User: The target is secreted Ly-6/uPAR domain-containing protein 2 from Vulpes.

Target sequence: MRLLLGLLLAAALSLEPARALSCHQCKGFGGCLHPSTCPWGSNYCVSIATRVPFSVIDMPLVTKSCYSGCPDIATLGLGPHVSIVCCQFSLCNTD

Starting antibody Fv, numbered sequentially along each chain (H: heavy, L: light; target residues go unprefixed): VH: QVQLVQSGSELKKPGASVKVSCKASEYKITDLIINWVKQAPGQGFEWMGWIETVLGKPTYAQGFTGRFVFSLDTSVSTAYLQISSLKAEDTATYYCANNGDYALAYWGQGTTVTVSS VL: DVVMTQTPPSLPVNPGEPASISCRSSQSLLNSDGNTLLHWYLQKPGQSPQLLIYKASDRFSGVPDRFSGSGSGTDFTLKISWVEAEDVGVYFCSQELQLPDTFGGGTKLEIK

Structure prediction before any mutation:
């Protein structure tokens, strides 16, 4: 019994409180803010701004999410109507 | 004007898989944000999540984090919803929809998935 | 999640009469930009939904001016100044302020 309790306590103590990255995860024209906890393994908060061709509002459609890595526009073959901003601390993907 | 054309309705047995397609016309799918919405027979709508189409990053609503997978094929301007291990409760019409300036302004015609023994 | 409560569930009307549909949210739908993220959709029989009103009061392109939306905070109304046969279907309100997007239970508009 004492060995089993010791193993359970050691397991609990080895579960460090993970500081899971938190990012804004949302969509909105001109921006958005919605705090959310990221899936494990995310190391960037990202904002993607896209000027959609059918919008009558002179504002980009912004999406925000958690990512593993920072995406590169040139590698993805994206046009000039897209911008990507990455950052690496919780809730940093503000407007 | 954005047009979203979905694949045809399907009859499936429990435990099977289904893959619903949503093809965008008039615009590249990378210019869109594709939302998926479930409507069970005689019921209202349940937002399942979206896929961000620049990077292909899916976001799932709480009840859709397991057997449901959103994906893209940008070479054919098509988004996909895959449902694995089908259950009777998955019987519904599934819509893809895109945002306008606000709201879900552009909807596909819907794909009815029927799961029966 | 934001709960959307819609009344009535069924609304029989005579052609040419006005109709009014109520939607209530469990919290304010006003965002930091001053926009109210409440939207109205119509699903005609056998069709996919179509957007009628966005941001509580703005008519979507092609929607007749007999449709109007009003309200603020948590209480919202869709009005049809006079009902036509083509207006038959189920009306849904929705909110876009917080994920997940959520919908009202619907109002079935019928011609008497």
């Amino acid at each position: 019994m004492r060995l089993l309790l010791g193993l359970l306590l050691a397991a609990a103590l080895s579960l460090e409180p993970a500081r899971a990255l938190s990012c804004h995860q949302c969509k909105g024209f001109g921006g958005c803010l919605h705090p959310s906890t990221c899936p494990w393994g995310s190391n960037y908060c990202v904002s993607i701004a896209t000027r959609v061709p059918f919008s009558v509002i002179d504002m980009p459609l912004v999406t925000k999410s958690c990512y593993s890595g920072c995406p590169d526009i040139a590698t993805l073959g994206l046009g000039p109507h897209v911008s990507i901003v990455c950052c690496q601390f919780s809730l940093c993907n503000t407007d | 004007q954005v047009q979203l054309v979905q694949s045809g309705s399907e009859l499936k047995k429990p435990g099977a898989s289904v893959k619903v397609s949503c093809k965008a016309s008039e615009y590249k799918i990378t210019d869109l944000i594709i939302n998926w919405v479930k409507q069970a027979p005689g019921q209202g709508f349940e937002w399942m999540g979206w896929i961000e189409t620049v990077l292909g990053k899916p976001t799932y609503a709480q009840g859709f984090t397991g057997r449901f997978v959103f994906s893209l094929d940008t070479s054919v301007s098509t988004a996909y919803l895959q449902i694995s291990s089908l259950k009777a409760e998955d019987t519904a019409t599934y819509y893809c929809a895109n945002n306008g300036d606000y709201a879900l302004a552009y909807w596909g015609q819907g794909t009815t998935v029927t799961v029966s023994s | 999640d934001v709960v959307m409560t819609q009344t009535p569930p069924s609304l029989p009307v005579n052609p040419g009469e006005p109709a009014s549909i109520s939607c209530r949210s469990s919290q304010s739908l006003l965002n930091s930009d001053g926009n109210t993220l409440l939207h109205w959709y119509l699903q005609k029989p056998g069709q996919s939904p179509q957007l009628l009103i966005y941001k509580a009061s703005d008519r979507f392109s092609g929607v007749p001016d007999r449709f109007s939306g009003s309200g603020s905070g948590t209480d919202f109304t869709l009005k049809i100044s006079w009902v036509e046969a083509e207006d038959v279907g189920v009306y849904f309100c929705s909110q876009e302020l917080q994920l997940p997007d959520t919908f009202g239970g619907g109002t079935k508009l019928e011609i008497k």

Model: All structures and binding effects here are predicted from modelled interfaces, not measured.

User: Label the L:Q98D+L:L99Q variant as gain, loss or neutral for binding.

Model: A predicted gain, making it the reference, our running best. In CDR-L3, L:D98 hydrogen-bonds to H34, which glutamine only touched, while L:Q99 trades leucine's contact with C26 for a hydrogen bond to the Q25 backbone. Polar partners seem welcome here, though neither change is isolated.

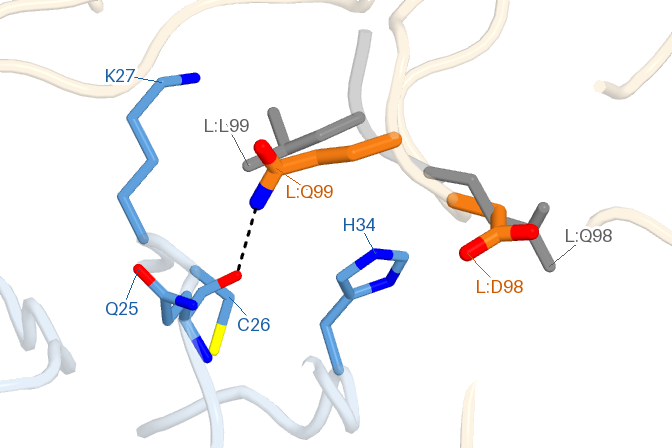
L:Q98D and L:L99Q near Q25, C26, K27 and H34, with old side chains gray, new ones orange and target residues blue. Each close-up shows one of several predicted models, with close polar atoms joined by dashes; the text counts only contacts that most of the models share.

User: Is the binder improved by H:V54P+H:K57Y+H:Y102Q+L:D98N?

Model: It appears not; predicted binding worsens sharply. H:V54 lay against I48, L78 and V82, while H:K57 and L:D98 hydrogen-bonded to the C66 backbone and H34. The variant cannot be placed reliably, so the cause is unclear.

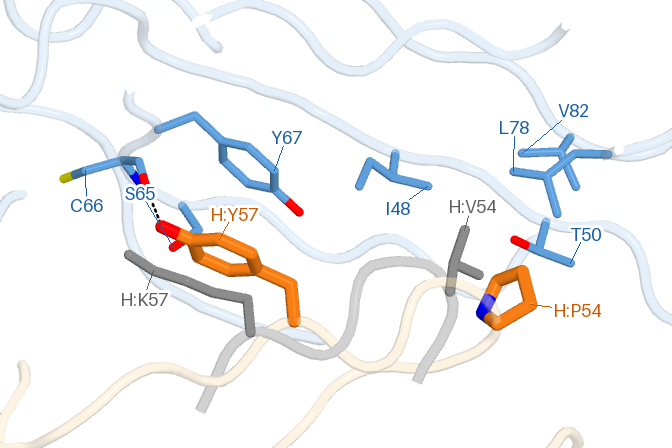
H:V54P and H:K57Y near I48, C66, Y67 and L78.

User: Does H:L55I+H:D101R make it bind better?

Model: No, it is predicted to bind worse, with an uncertain pose. H:L55 met I48, Y67, P71 and L76, and H:D101 hydrogen-bonded to S55 and the V56 backbone. Long, positive arginine may be unable to replace those bonds.

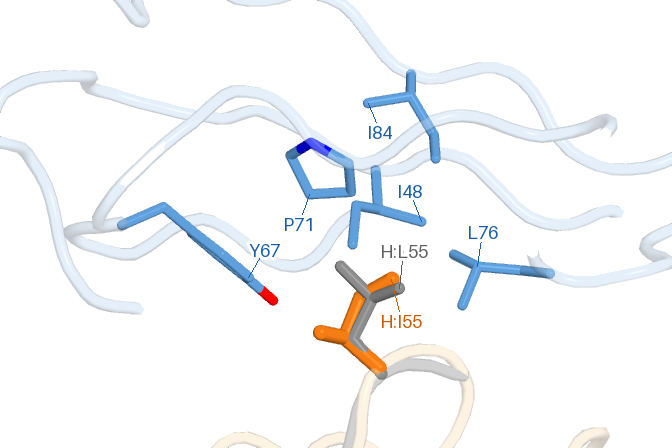
H:L55I near I48, Y67, P71 and L76.

User: How does binding shift, if at all, with H:N99H?

Model: It shifts upward in the model, and this becomes the reference. In CDR-H3, asparagine hydrogen-bonded to K27; histidine instead rests against K27, F29 and L61. The ring's broader contact may outweigh the lost bond.

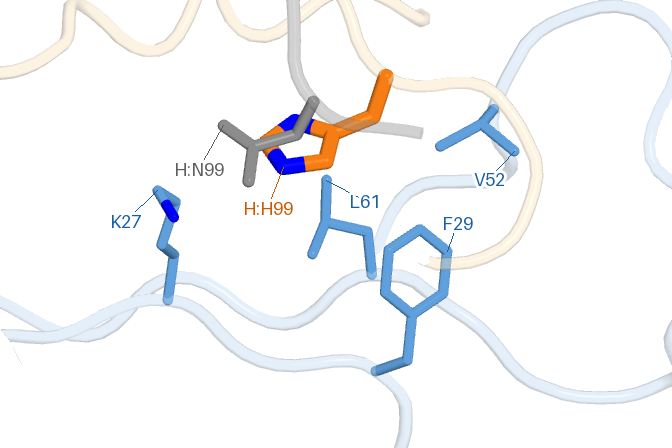
H:N99H near K27, F29 and L61.

User: Does L:D101S represent an improvement?

Model: No, a predicted regression. The aspartate formed a salt bridge with K27, whereas short, uncharged serine makes no lasting target contact. That suggests the lysine needs its negative partner.

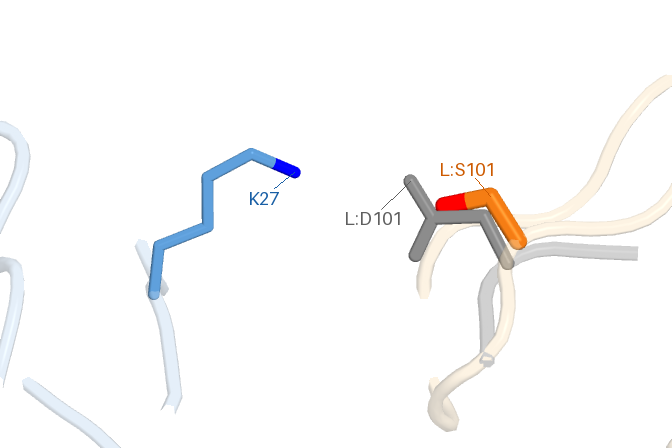
L:D101S near K27.

User: Assess whether H:I33P damages binding.

Model: It doesn't; predicted binding is stable, and the reference stays. In CDR-H1, proline keeps isoleucine's contact with L61 but loses T63. New contacts nearby, H:L32 with V52 and H:L55 with V46, may compensate.

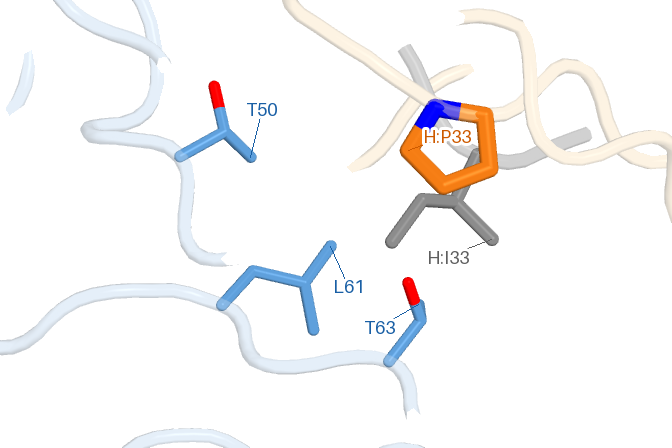
H:I33P near T50, L61 and T63.

User: Is H:L55I alone a gain, a loss or neutral?

Model: Neutral in the prediction, so it is not kept. Isoleucine covers I48, Y67 and P71 just as leucine does. This points toward H:D101R as the problem in the third round.

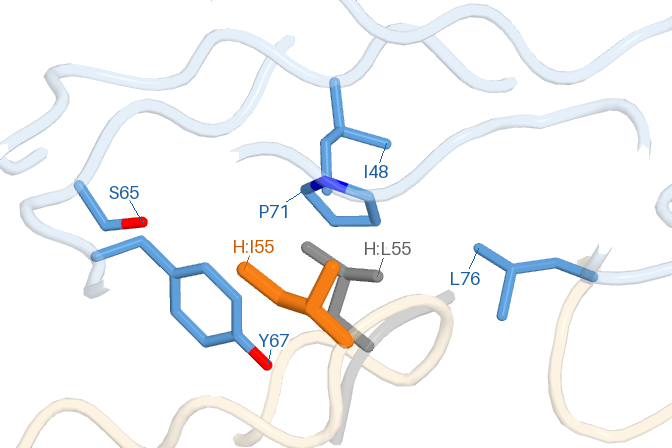
H:L55I near I48, Y67 and P71.

User: Is the binder improved by H:I33F+H:Y102S?

Model: It appears not; modelled binding falls steeply, and no dependable pose emerges. Phenylalanine may crowd the space by L61 and T63, or serine may be too small to replace tyrosine against F29 and I57.

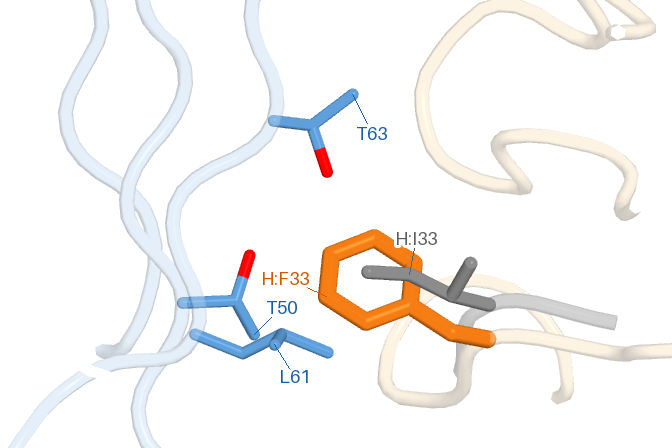
H:I33F near T50, L61 and T63.

User: Does H:N35R+H:Y106E make it bind better?

Model: No, it is predicted to bind far worse. H:N35 only grazed K27, and H:Y106 only grazed P53 and F54. The new pose is unresolved, but a positive charge beside lysine and a negative one beside nonpolar rings are both plausible mismatches.

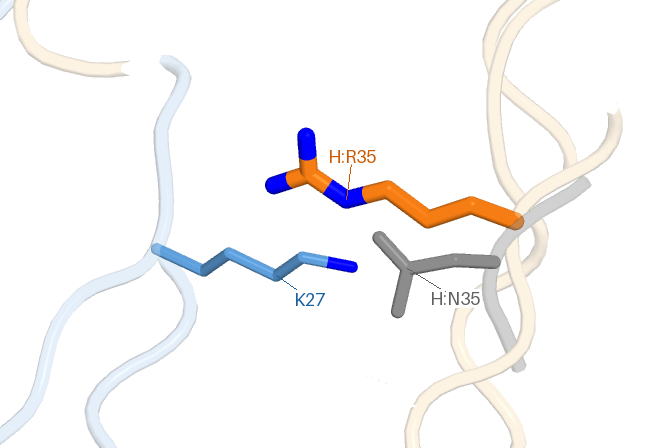
H:N35R near K27.

User: How does binding shift with H:L32M+H:N35P+H:L55Y+L:D101R?

Model: It shifts far downward in the model, leaving no trustworthy pose. L:D101R replaces the salt-bridge partner of K27 with a like charge, a likely problem. The other changes, beside P53, K27 and Y67, could also contribute.

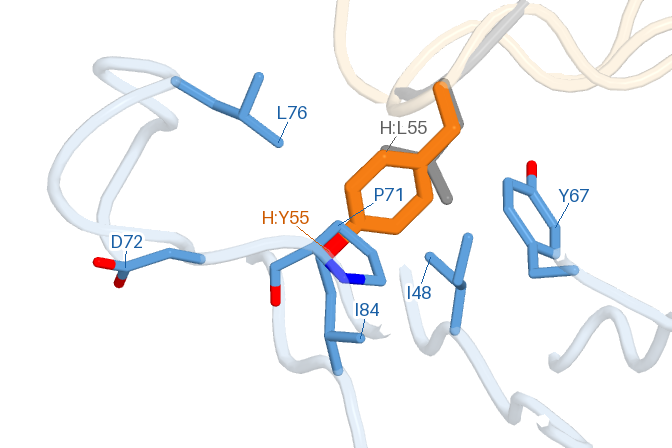
H:L55Y, laid onto the reference's pose, near I48, Y67 and P71.

User: Does H:Y106F+L:D33E represent an improvement?

Model: No, a large predicted regression. H:F106 gives up tyrosine's light touch on P53 and F54. In CDR-L1, aspartate brushed F29, while the longer glutamate approaches the target's D95. Repulsion may contribute, but neither change is tested alone.

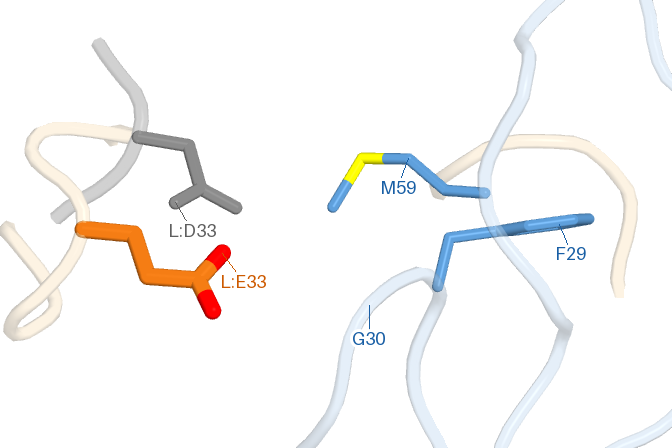
L:D33E near F29, G30 and M59.

User: Assess whether H:E52N damages binding.

Model: It doesn't; computed binding holds steady, as does the reference. Glutamate skimmed I48 and T63, whereas asparagine hydrogen-bonds to T63. H:K57 meanwhile loses its bond to the C66 backbone, perhaps cancelling the benefit.

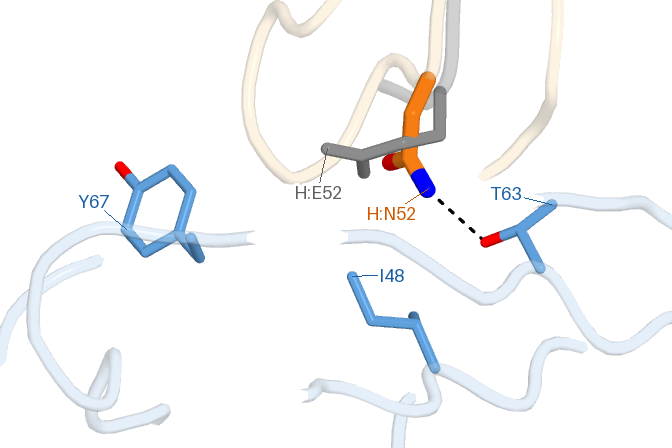
H:E52N near I48, T63 and Y67.

User: Label H:I33P+H:E52N+H:K57F+H:H99N as gain, loss or neutral.

Model: A predicted gain, and the new reference. H:N52 hydrogen-bonds to T63 and S65, and H:F57 lays its ring against P39, C66 and Y67 in place of lysine's backbone bond. H:P33 touches K27 and L61. The restored H:N99 drops F29 and L61 but hydrogen-bonds to K27, as does H:N35. Two of these changes were neutral alone, so they may work together; none earns sole credit.

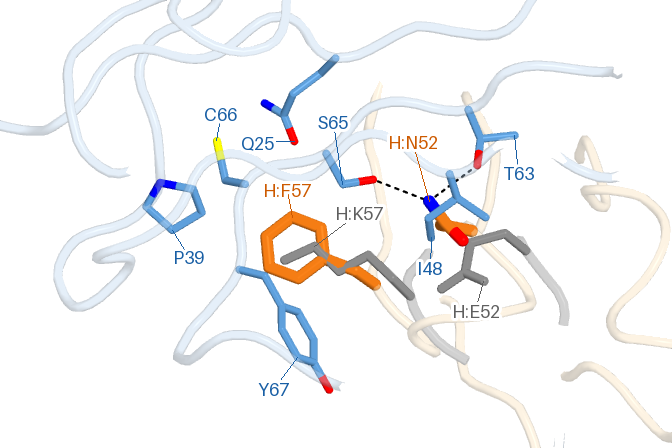
H:K57F and H:E52N near P39, T63, S65, C66 and Y67.

User: Is the binder improved by H:N35Y?

Model: It appears not; predicted binding worsens greatly. Asparagine's hydrogen bond to K27 becomes a simple ring contact, and H:P33 loses touch with that lysine. Even a new salt bridge from L:E96 to K27 does not compensate, suggesting there is little room for bulk.

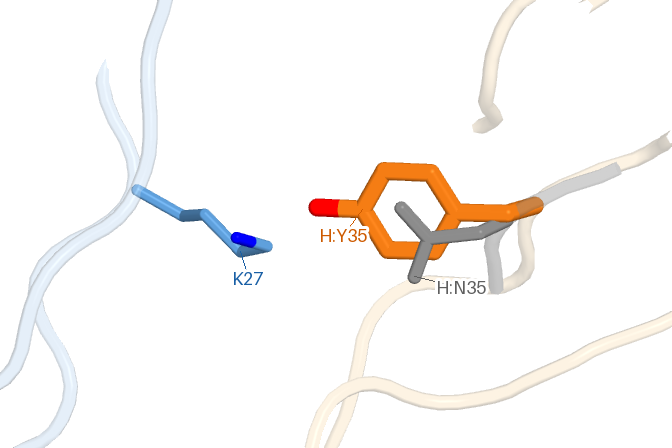
H:N35Y near K27.

User: Does H:V54M make it bind better?

Model: Yes, predicted binding goes up, and the change joins the reference. Valine at this CDR-H2 position was by now touching only I48; methionine reaches I48, T50, L78 and V82. Its flexible chain probably fits this largely hydrophobic patch well enough to offset hydrogen bonds lost elsewhere.

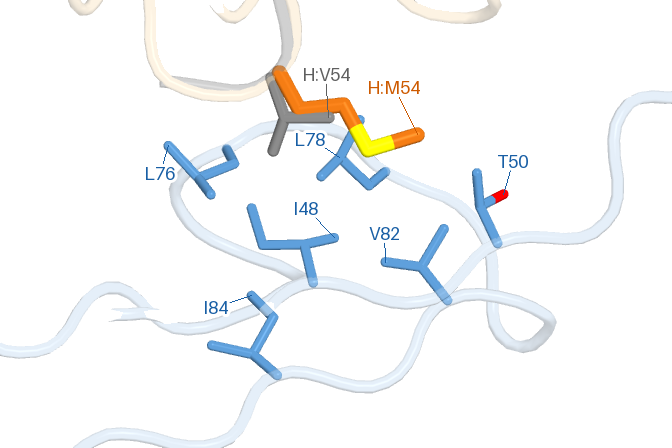
H:V54M near I48, T50, L78 and V82.

User: How does binding shift with H:M54W?

Model: It shifts sharply downward in the model. Tryptophan keeps I48, L78 and V82 but loses T50, and H:N52 no longer bonds to S65. The large, rigid ring probably unsettles its neighbours, so shape seems to matter as well as hydrophobicity.

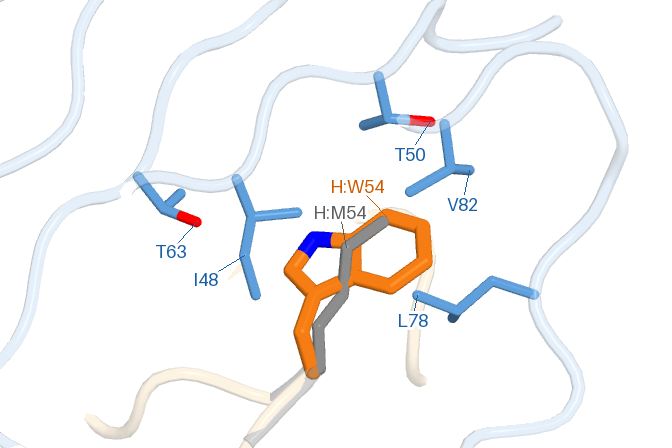
H:M54W near I48, T50, L78 and V82.

User: Does H:N52L+H:Y102R represent an improvement?

Model: No, a large predicted regression. Leucine touches T63 but cannot make asparagine's hydrogen bonds to T63 and S65. Arginine abandons tyrosine's contact with I57 and only skims F29, F54 and V56. The pose moves, and either change could be responsible.

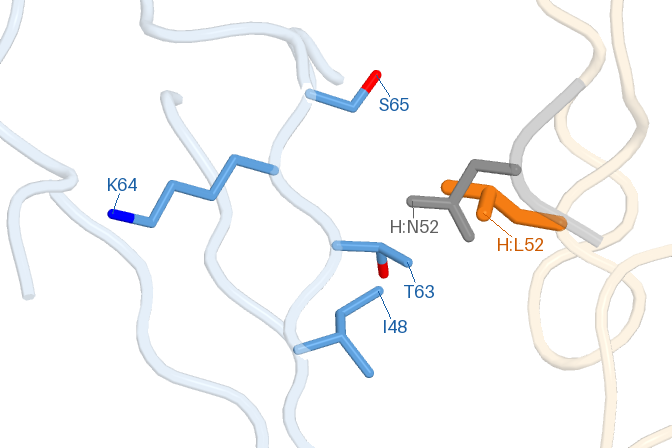
H:N52L near I48, T63 and S65.

User: Which design is best overall?

Model: The reference from the H:V54M round, which is predicted to bind far better than the start, with a confidently modelled interface. It carries H:I33P+H:E52N+H:V54M+H:K57F+L:Q98D+L:L99Q.

Final sequence: VH: QVQLVQSGSELKKPGASVKVSCKASEYKITDLPINWVKQAPGQGFEWMGWINTMLGFPTYAQGFTGRFVFSLDTSVSTAYLQISSLKAEDTATYYCANNGDYALAYWGQGTTVTVSS VL: DVVMTQTPPSLPVNPGEPASISCRSSQSLLNSDGNTLLHWYLQKPGQSPQLLIYKASDRFSGVPDRFSGSGSGTDFTLKISWVEAEDVGVYFCSQELDQPDTFGGGTKLEIK

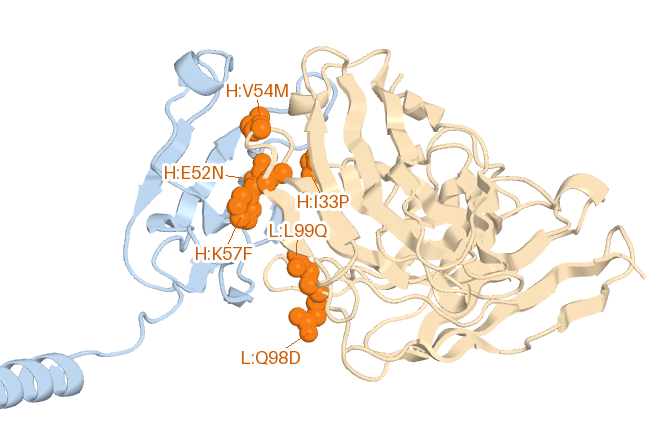
The final complex, with the target pale blue, the binder pale orange and side chains that differ from the start as orange spheres.

User: What does this target want from a binder?

Model: The predictions favor nonpolar cover from CDR-H2: flexible methionine at H:54 against I48, T50, L78 and V82, and leucine or isoleucine at H:55 by I48 and Y67. The best design pairs these with phenylalanine at H:57 against P39 and Y67, and asparagine at H:52 bonding to T63 and S65.

Around K27, they favor a small hydrogen-bonding residue at H:35, asparagine or histidine at H:99 depending on the neighbours, and aspartate at L:101, although its salt bridge is not evident in the final model. They also support keeping H:D101 by S55 and V56, H:Y102 by I57, and the polar pair L:D98 and L:Q99 near H34 and Q25.

They disfavor tyrosine at H:35, tryptophan at H:54 and loss of the charge at L:101. Positive charge near K27 and negative charge near D95 also look risky, though that evidence comes only from combined changes.